The starting design is a nanobody (VHH) of 115 residues that sits against the helices and an adjoining loop of a four helix bundle protein from the Bacillus cereus group. All structures and changes in binding described here are computed, and none has been measured.

Target sequence: MIDVKDPVFISYCESLIDKTYKILPLYEEKNVGLASNIESLVIEVFGLHRVIDKLRLSAEYVTLVSTLKALEIYIKEDVISHREIKREVFKCIGLIKKIREVAMQSGE

Starting nanobody: EVQLVESGGGLVQAGESLRLSCAASGSISGFEVIGWYRQPPGKQREGVAAILPGRPPRYAESVKGRFAISKANAKNTVYLQMNSLRPEDTAVYYCKVRILGIDYWGQGTQVTVSS

Numbering is sequential along each chain and follows no antibody scheme. The binder's CDR2 supplies much of the interface. L52 rests on target A70, I73 and Y74, R55 hydrogen-bonds to target S66, and A50 and Y59 meet target V79. Nearby, binder V33 touches target I73, and binder R58 and K64 form salt bridges with target E84. Target E77 receives a hydrogen bond from framework Y37 and salt bridges from K96 and R98 in CDR3. Each variant is compared with the incumbent, the best design so far.

R58Q is predicted to boost binding. The arginine pairs with target E84 and E88, but also lies near the like charge of target R87. Glutamine gives up the salt bridges, stays against Y74 and E84, and touches I80 in place of V79. Meanwhile binder R55 picks up E88, and binder Y59 gains a backbone hydrogen bond to target S81. Relief from charge repulsion plausibly contributes. This variant becomes the incumbent.

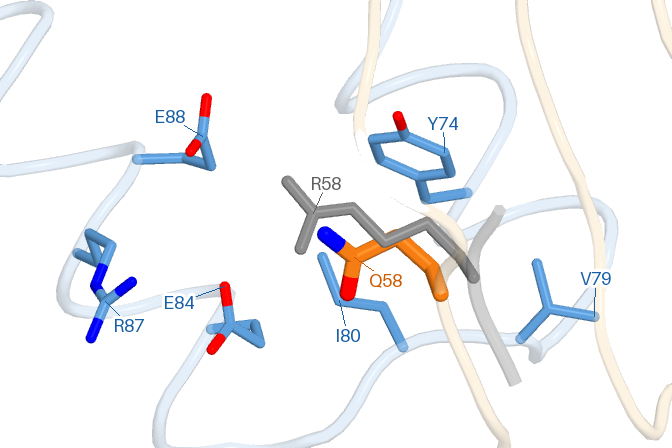
R58Q with target Y74, V79, I80, E84, R87 and E88; in the close-ups the old side chain is gray, the new one orange and the target's residues blue. Throughout, dashed lines are the polar contacts of just the one model drawn; a bond that most other predictions lack is treated as absent in the text.

L52V brings a predicted loss. The shorter valine still touches target I73 and Y74 but no longer reaches A70, probably leaving this nonpolar patch less well covered in the present setting. Leucine stays.

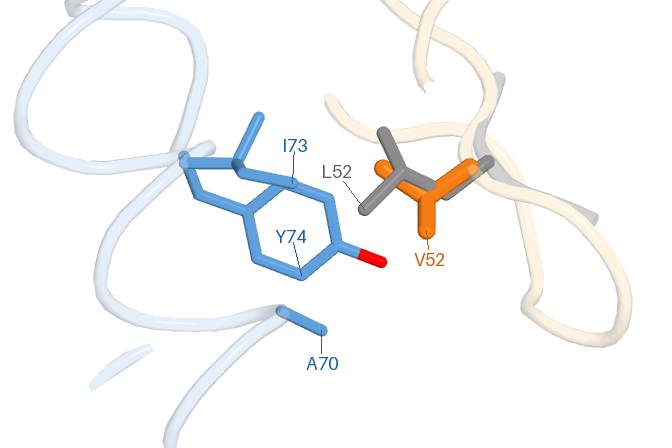
L52V beside target A70, I73 and Y74.

With R98F, predicted binding is sharply reduced. Phenylalanine cannot replace the arginine's salt bridge to target E77, and the binder can no longer be placed reliably. There are thus no new contacts to inspect, but the result suggests that this charge pair helps anchor the complex.

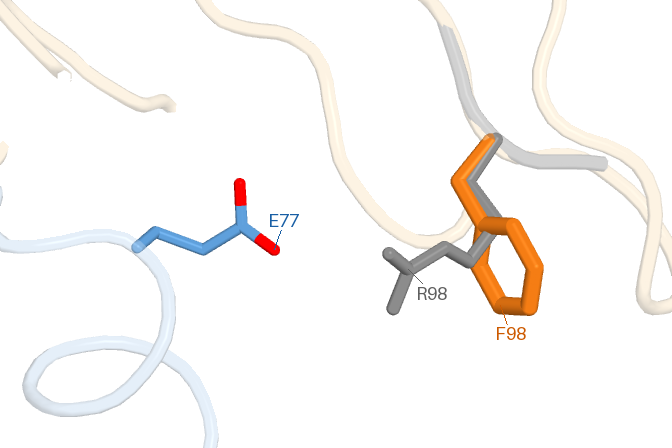
R98F laid onto the earlier design's pose, with target E77.

L52W is predicted to weaken binding greatly, and the model finds no convincing placement. Leucine fits against target A70, I73 and Y74, where the bulky indole ring of tryptophan may simply lack room.

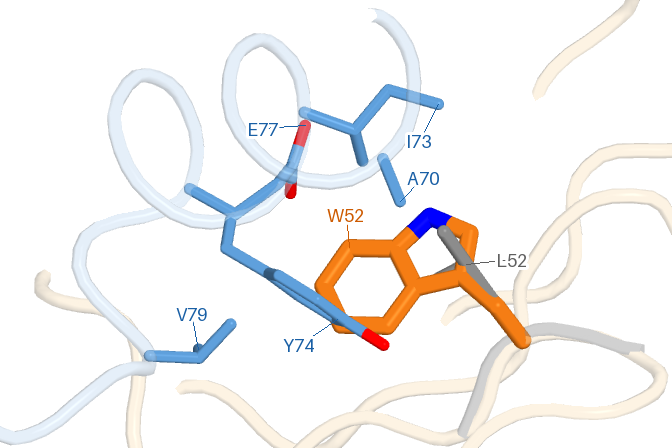
L52W superimposed on the earlier pose, with target A70, I73, Y74, E77 and V79.

Y59H gives a predicted gain. Histidine keeps the backbone hydrogen bonds to target V79 and S81 but drops one to I80, while binder K64 comes to rest on S81. Since position 59 binds through its main chain, these contacts do not readily explain the improvement. The swap joins R58Q in the incumbent.

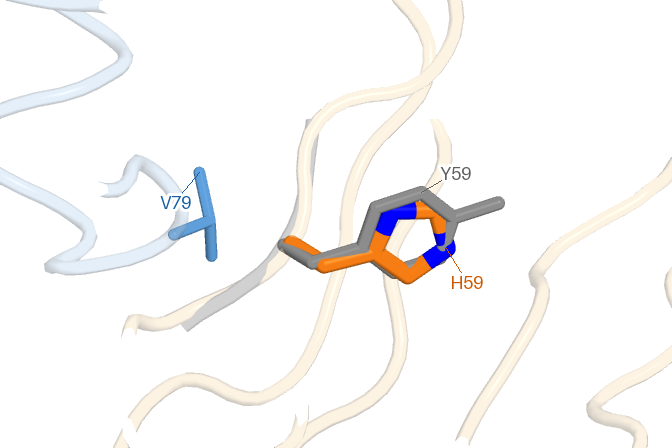
Y59H beside target V79.

V33M/R55L/R98N produces a large predicted loss, with no dependable model of the complex. The swaps alter the residue lying on target I73, remove the polar group that reaches S66 and E88, and take a positive charge away from E77. The last change echoes R98F, but the blame cannot be apportioned.

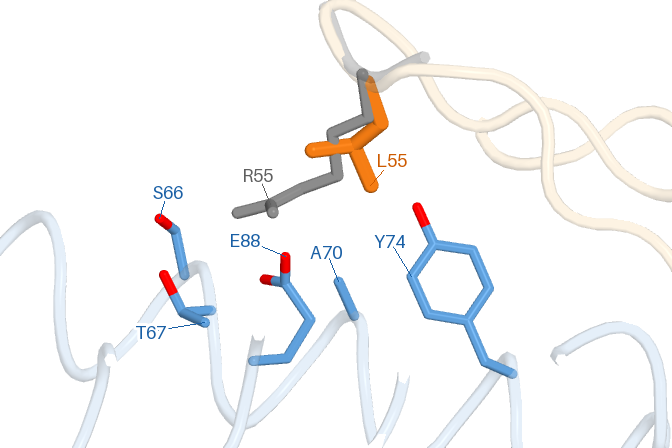
R55L, from V33M/R55L/R98N, laid onto the earlier pose with target S66, T67, A70, Y74 and E88.

R55H leaves predicted binding essentially unchanged. Histidine still hydrogen-bonds to target S66 and lies against S66 and A70. The bond to the S66 backbone and the salt bridge to E88 disappear, as does binder K64's hydrogen bond to S81, but so does the like-charge encounter with target K91. These effects may roughly cancel, and the incumbent keeps its arginine.

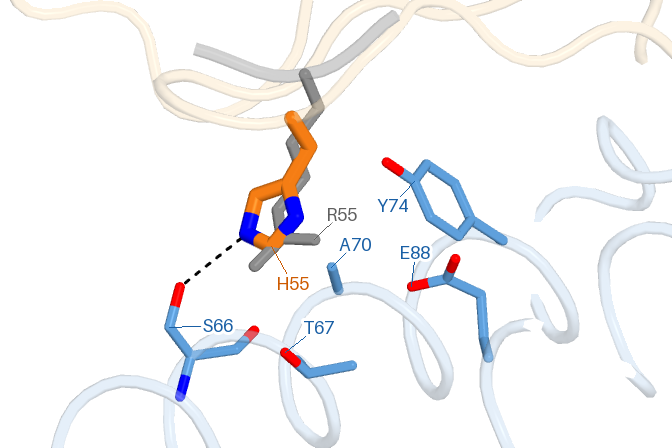
R55H with target S66, T67, A70, Y74 and E88.

Q58K is predicted to diminish binding. Lysine restores a salt bridge to target E84, but again puts positive charge near R87. The surroundings shift too: binder V33 moves from I73 to E77, R55 loses E88, and H59 loses its backbone bond to V79. Binder G47 gains a bond to target D78, while binder E61 approaches the like-charged E84. With both arginine and lysine trailing glutamine, this site appears to prefer a neutral side chain.

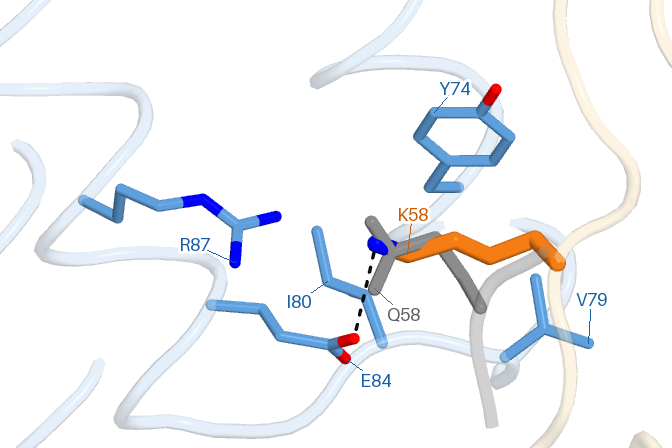
Q58K among target Y74, V79, I80, E84 and R87.

For L52G, the predicted loss is severe, and the binder's position becomes uncertain. Glycine offers no side chain to cover target A70, I73 and Y74, and may also loosen CDR2. Taken with tryptophan, it suggests that position 52 needs a side chain of moderate size.

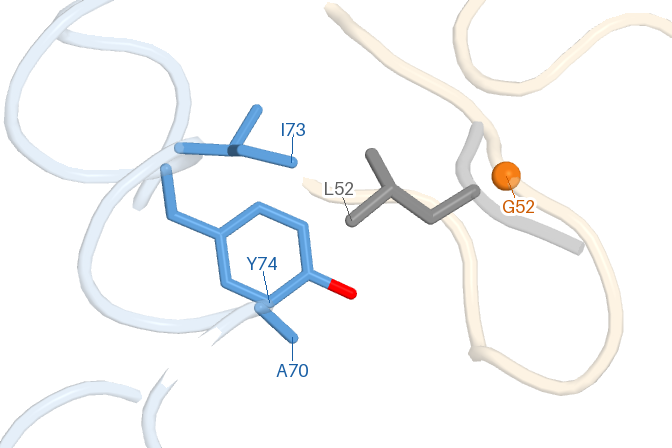
L52G laid onto the earlier pose, with target A70, I73 and Y74.

R55Q/Q58W/R98H is predicted to diminish binding drastically, and no trustworthy arrangement emerges. Glutamine cannot form a salt bridge with target E88, tryptophan adds bulk beside Y74 and I80, and a mostly neutral histidine is a poor substitute for arginine at E77. Any or all of these could be responsible.

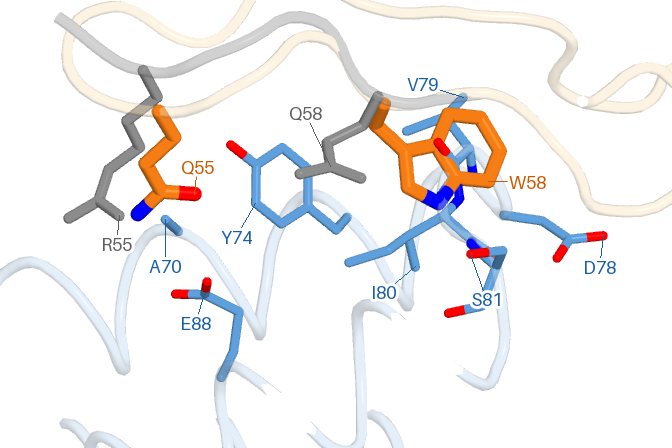
Q58W and R55Q superimposed on the earlier pose, with target A70, Y74, D78, V79, I80, S81 and E88.

With R55S/K96A/R98W, predicted binding is reduced. The binder docks differently, with S55 and A96 making no consistent contact and both salt bridges to target E77 gone. W98 instead lies on target A59, V62, T63 and S66, hydrogen-bonding to T63. These contacts belong to another binding mode and apparently do not make up for what is lost.

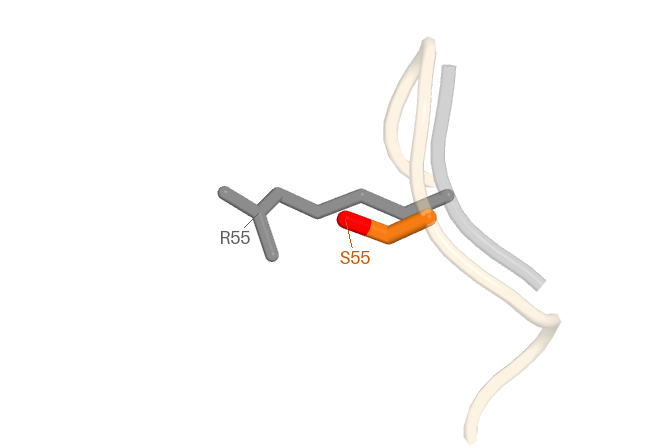
R55S with the old binder laid onto the new pose, where no target residue is near enough to draw.

A50T/L52I/P56V causes a steep predicted loss. Locally, little changes: T50 still meets target V79, I52 covers A70, I73 and Y74, and V56 only grazes Y74, as proline does. Binder R55 even gains contact with T67, but R98 loses its salt bridge to E77. The new side chains all branch close to the backbone and might shift the binder enough to break that pair, though no swap can be singled out.

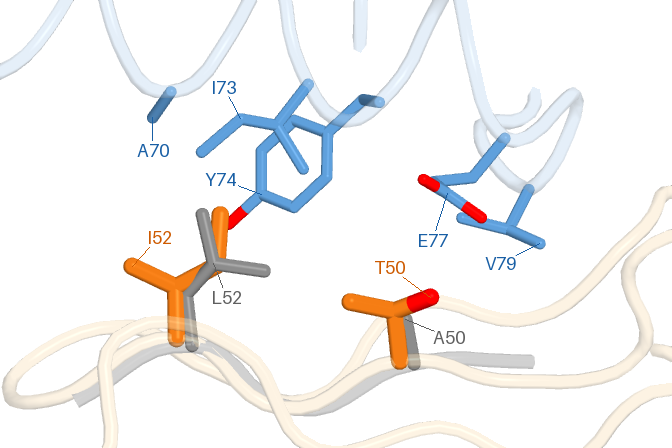
L52I and A50T with target A70, I73, Y74, E77 and V79.

L100G makes no appreciable difference to predicted binding. Neither leucine nor glycine at this CDR3 position keeps contact with the target, which probably explains the tolerance. The swap is not kept.

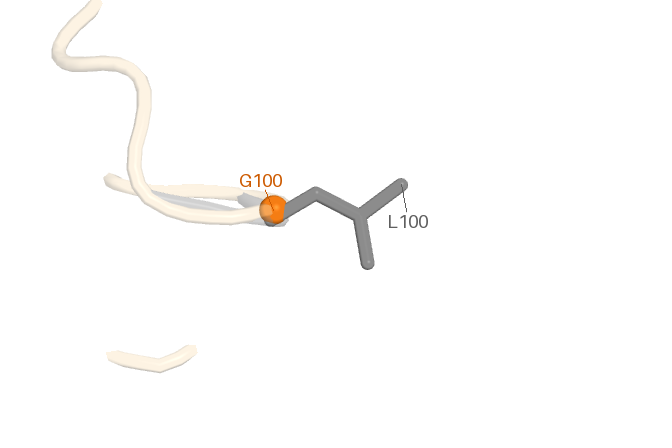
L100G, with no target residue close enough to show.

Under P56Q, predicted binding holds about level. Glutamine, like proline, only brushes target Y74, and binder K64's loss of packing on S81 has no evident cost. Proline seems dispensable here, but remains in the incumbent.

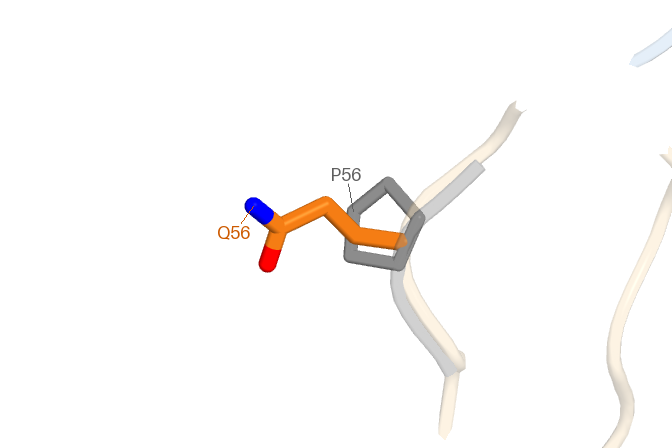
P56Q, with no target residue within drawing range.

R55K is predicted to have little effect on binding. Lysine hydrogen-bonds to target S66, rests on S66 and A70, and remains near the like-charged K91. It lacks the bond to the S66 backbone and the salt bridge to E88, reinforcing the impression that E88 contributes little. The incumbent stands.

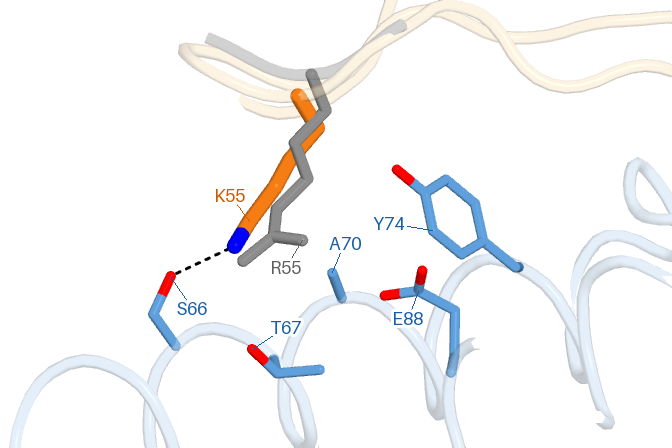
R55K with target S66, T67, A70, Y74 and E88.

L52V/R55H/P56N is predicted to strengthen binding. Valine now reaches target A70 as well as I73 and Y74, and both V52 and N56 make backbone hydrogen bonds with Y74. H55 gives up E88 and avoids K91, keeping the bonds to the side chain and backbone of S66 while lying along S66, T67 and A70. Binder A50 gains contact with Y74 and binder A60 pairs its backbone with V79, although K64 loses packing on S81.

On their own, L52V is a predicted loss and R55H is neutral, while P56N is untested. The combination may let CDR2 settle closer to the helix, so that a shorter side chain suffices at 52. All three swaps enter the incumbent.

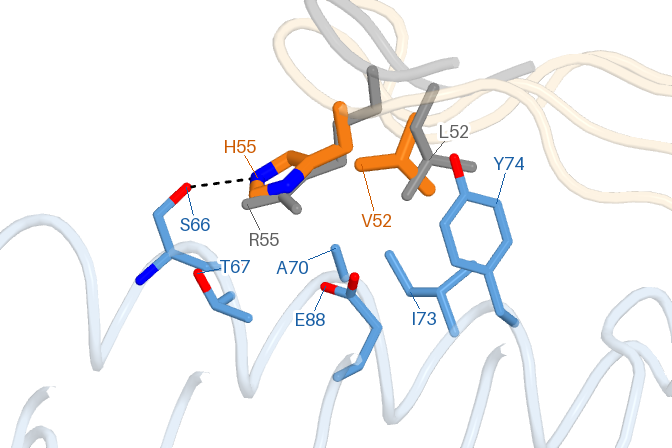
R55H and L52V with target S66, T67, A70, I73, Y74 and E88.

A50T/V52T/N56H leads to a large predicted loss, leaving no credible docking to examine. The threonines bring hydroxyl groups to positions that lie on target A70, I73, Y74 and V79, and histidine replaces the asparagine bonded to Y74. Burying polar groups may be costly. A50T also appears in an earlier large loss, but is never tested alone.

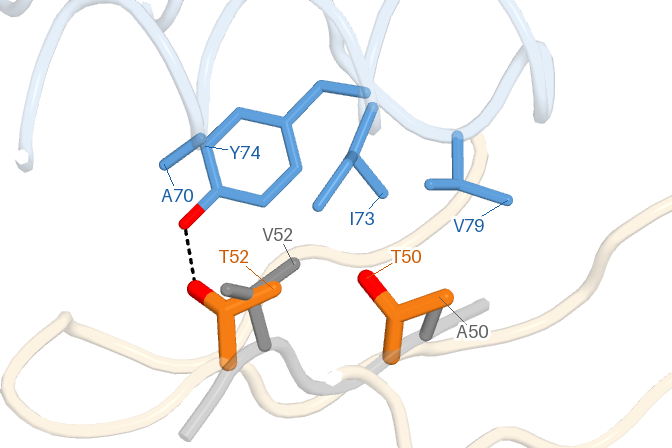
V52T and A50T laid onto the earlier pose, with target A70, I73, Y74 and V79.

With H55R, predicted binding is reduced. Arginine regains the salt bridge to target E88 and contacts T67, A70 and Y74, but loses its hydrogen bonds to S66 and again approaches K91. This reversal isolates position 55: histidine merely matches arginine in the earlier background, yet is favored alongside V52 and N56, perhaps because it fits the adjusted loop better. Histidine stays.

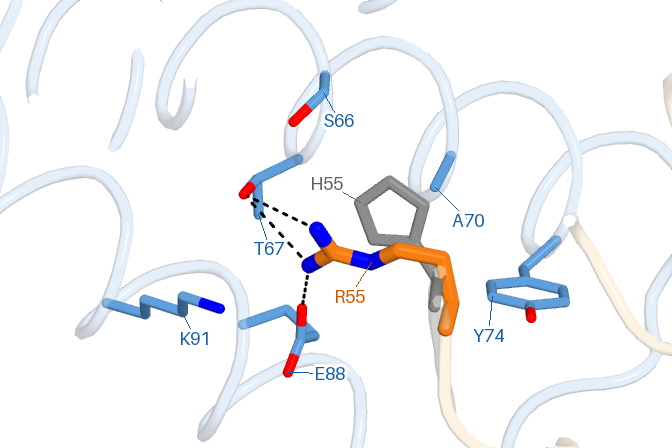
H55R with target S66, T67, A70, Y74, E88 and K91.

The best design overall is therefore L52V/R55H/P56N/R58Q/Y59H, with a confidently modelled interface and a large predicted gain over the start.

Final nanobody: EVQLVESGGGLVQAGESLRLSCAASGSISGFEVIGWYRQPPGKQREGVAAIVPGHNPQHAESVKGRFAISKANAKNTVYLQMNSLRPEDTAVYYCKVRILGIDYWGQGTQVTVSS

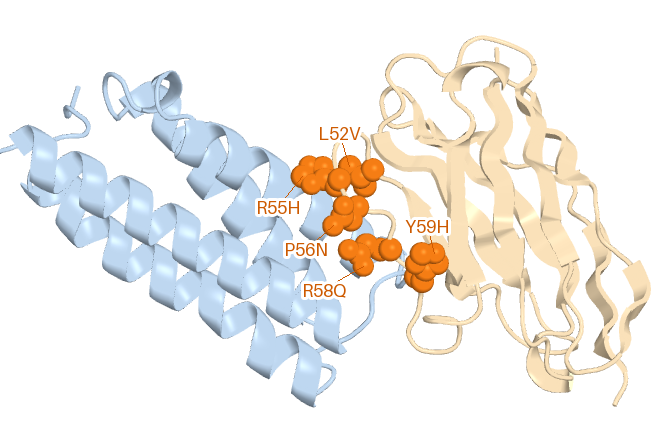
The whole final complex, with the target pale blue, the binder pale orange and the side chains that differ from the start as orange spheres.

Against this target, the predictions favor keeping binder Y37, K96 and R98 around target E77. The evidence is strongest for R98, since every variant that replaces it or breaks its salt bridge loses predicted binding. Over target A70, I73, Y74 and V79, they favor compact nonpolar side chains: V33, A50, and leucine or valine at 52, depending on its neighbors. With V52, the preferred partners are H55 against target S66 and N56 beside Y74. Neutral, polar Q58 suits the mixed charges of target E84 and R87, while binder K64 supplies the salt bridge to E84 and the backbones of H59 and A60 pair with the target loop.

The predictions disfavor glycine or tryptophan at binder position 52, positive charge at 58 and, less certainly, threonine at 50. Reaching for target E88 or E84 from CDR2 offers no predicted advantage when it brings a positive side chain near target K91 or R87.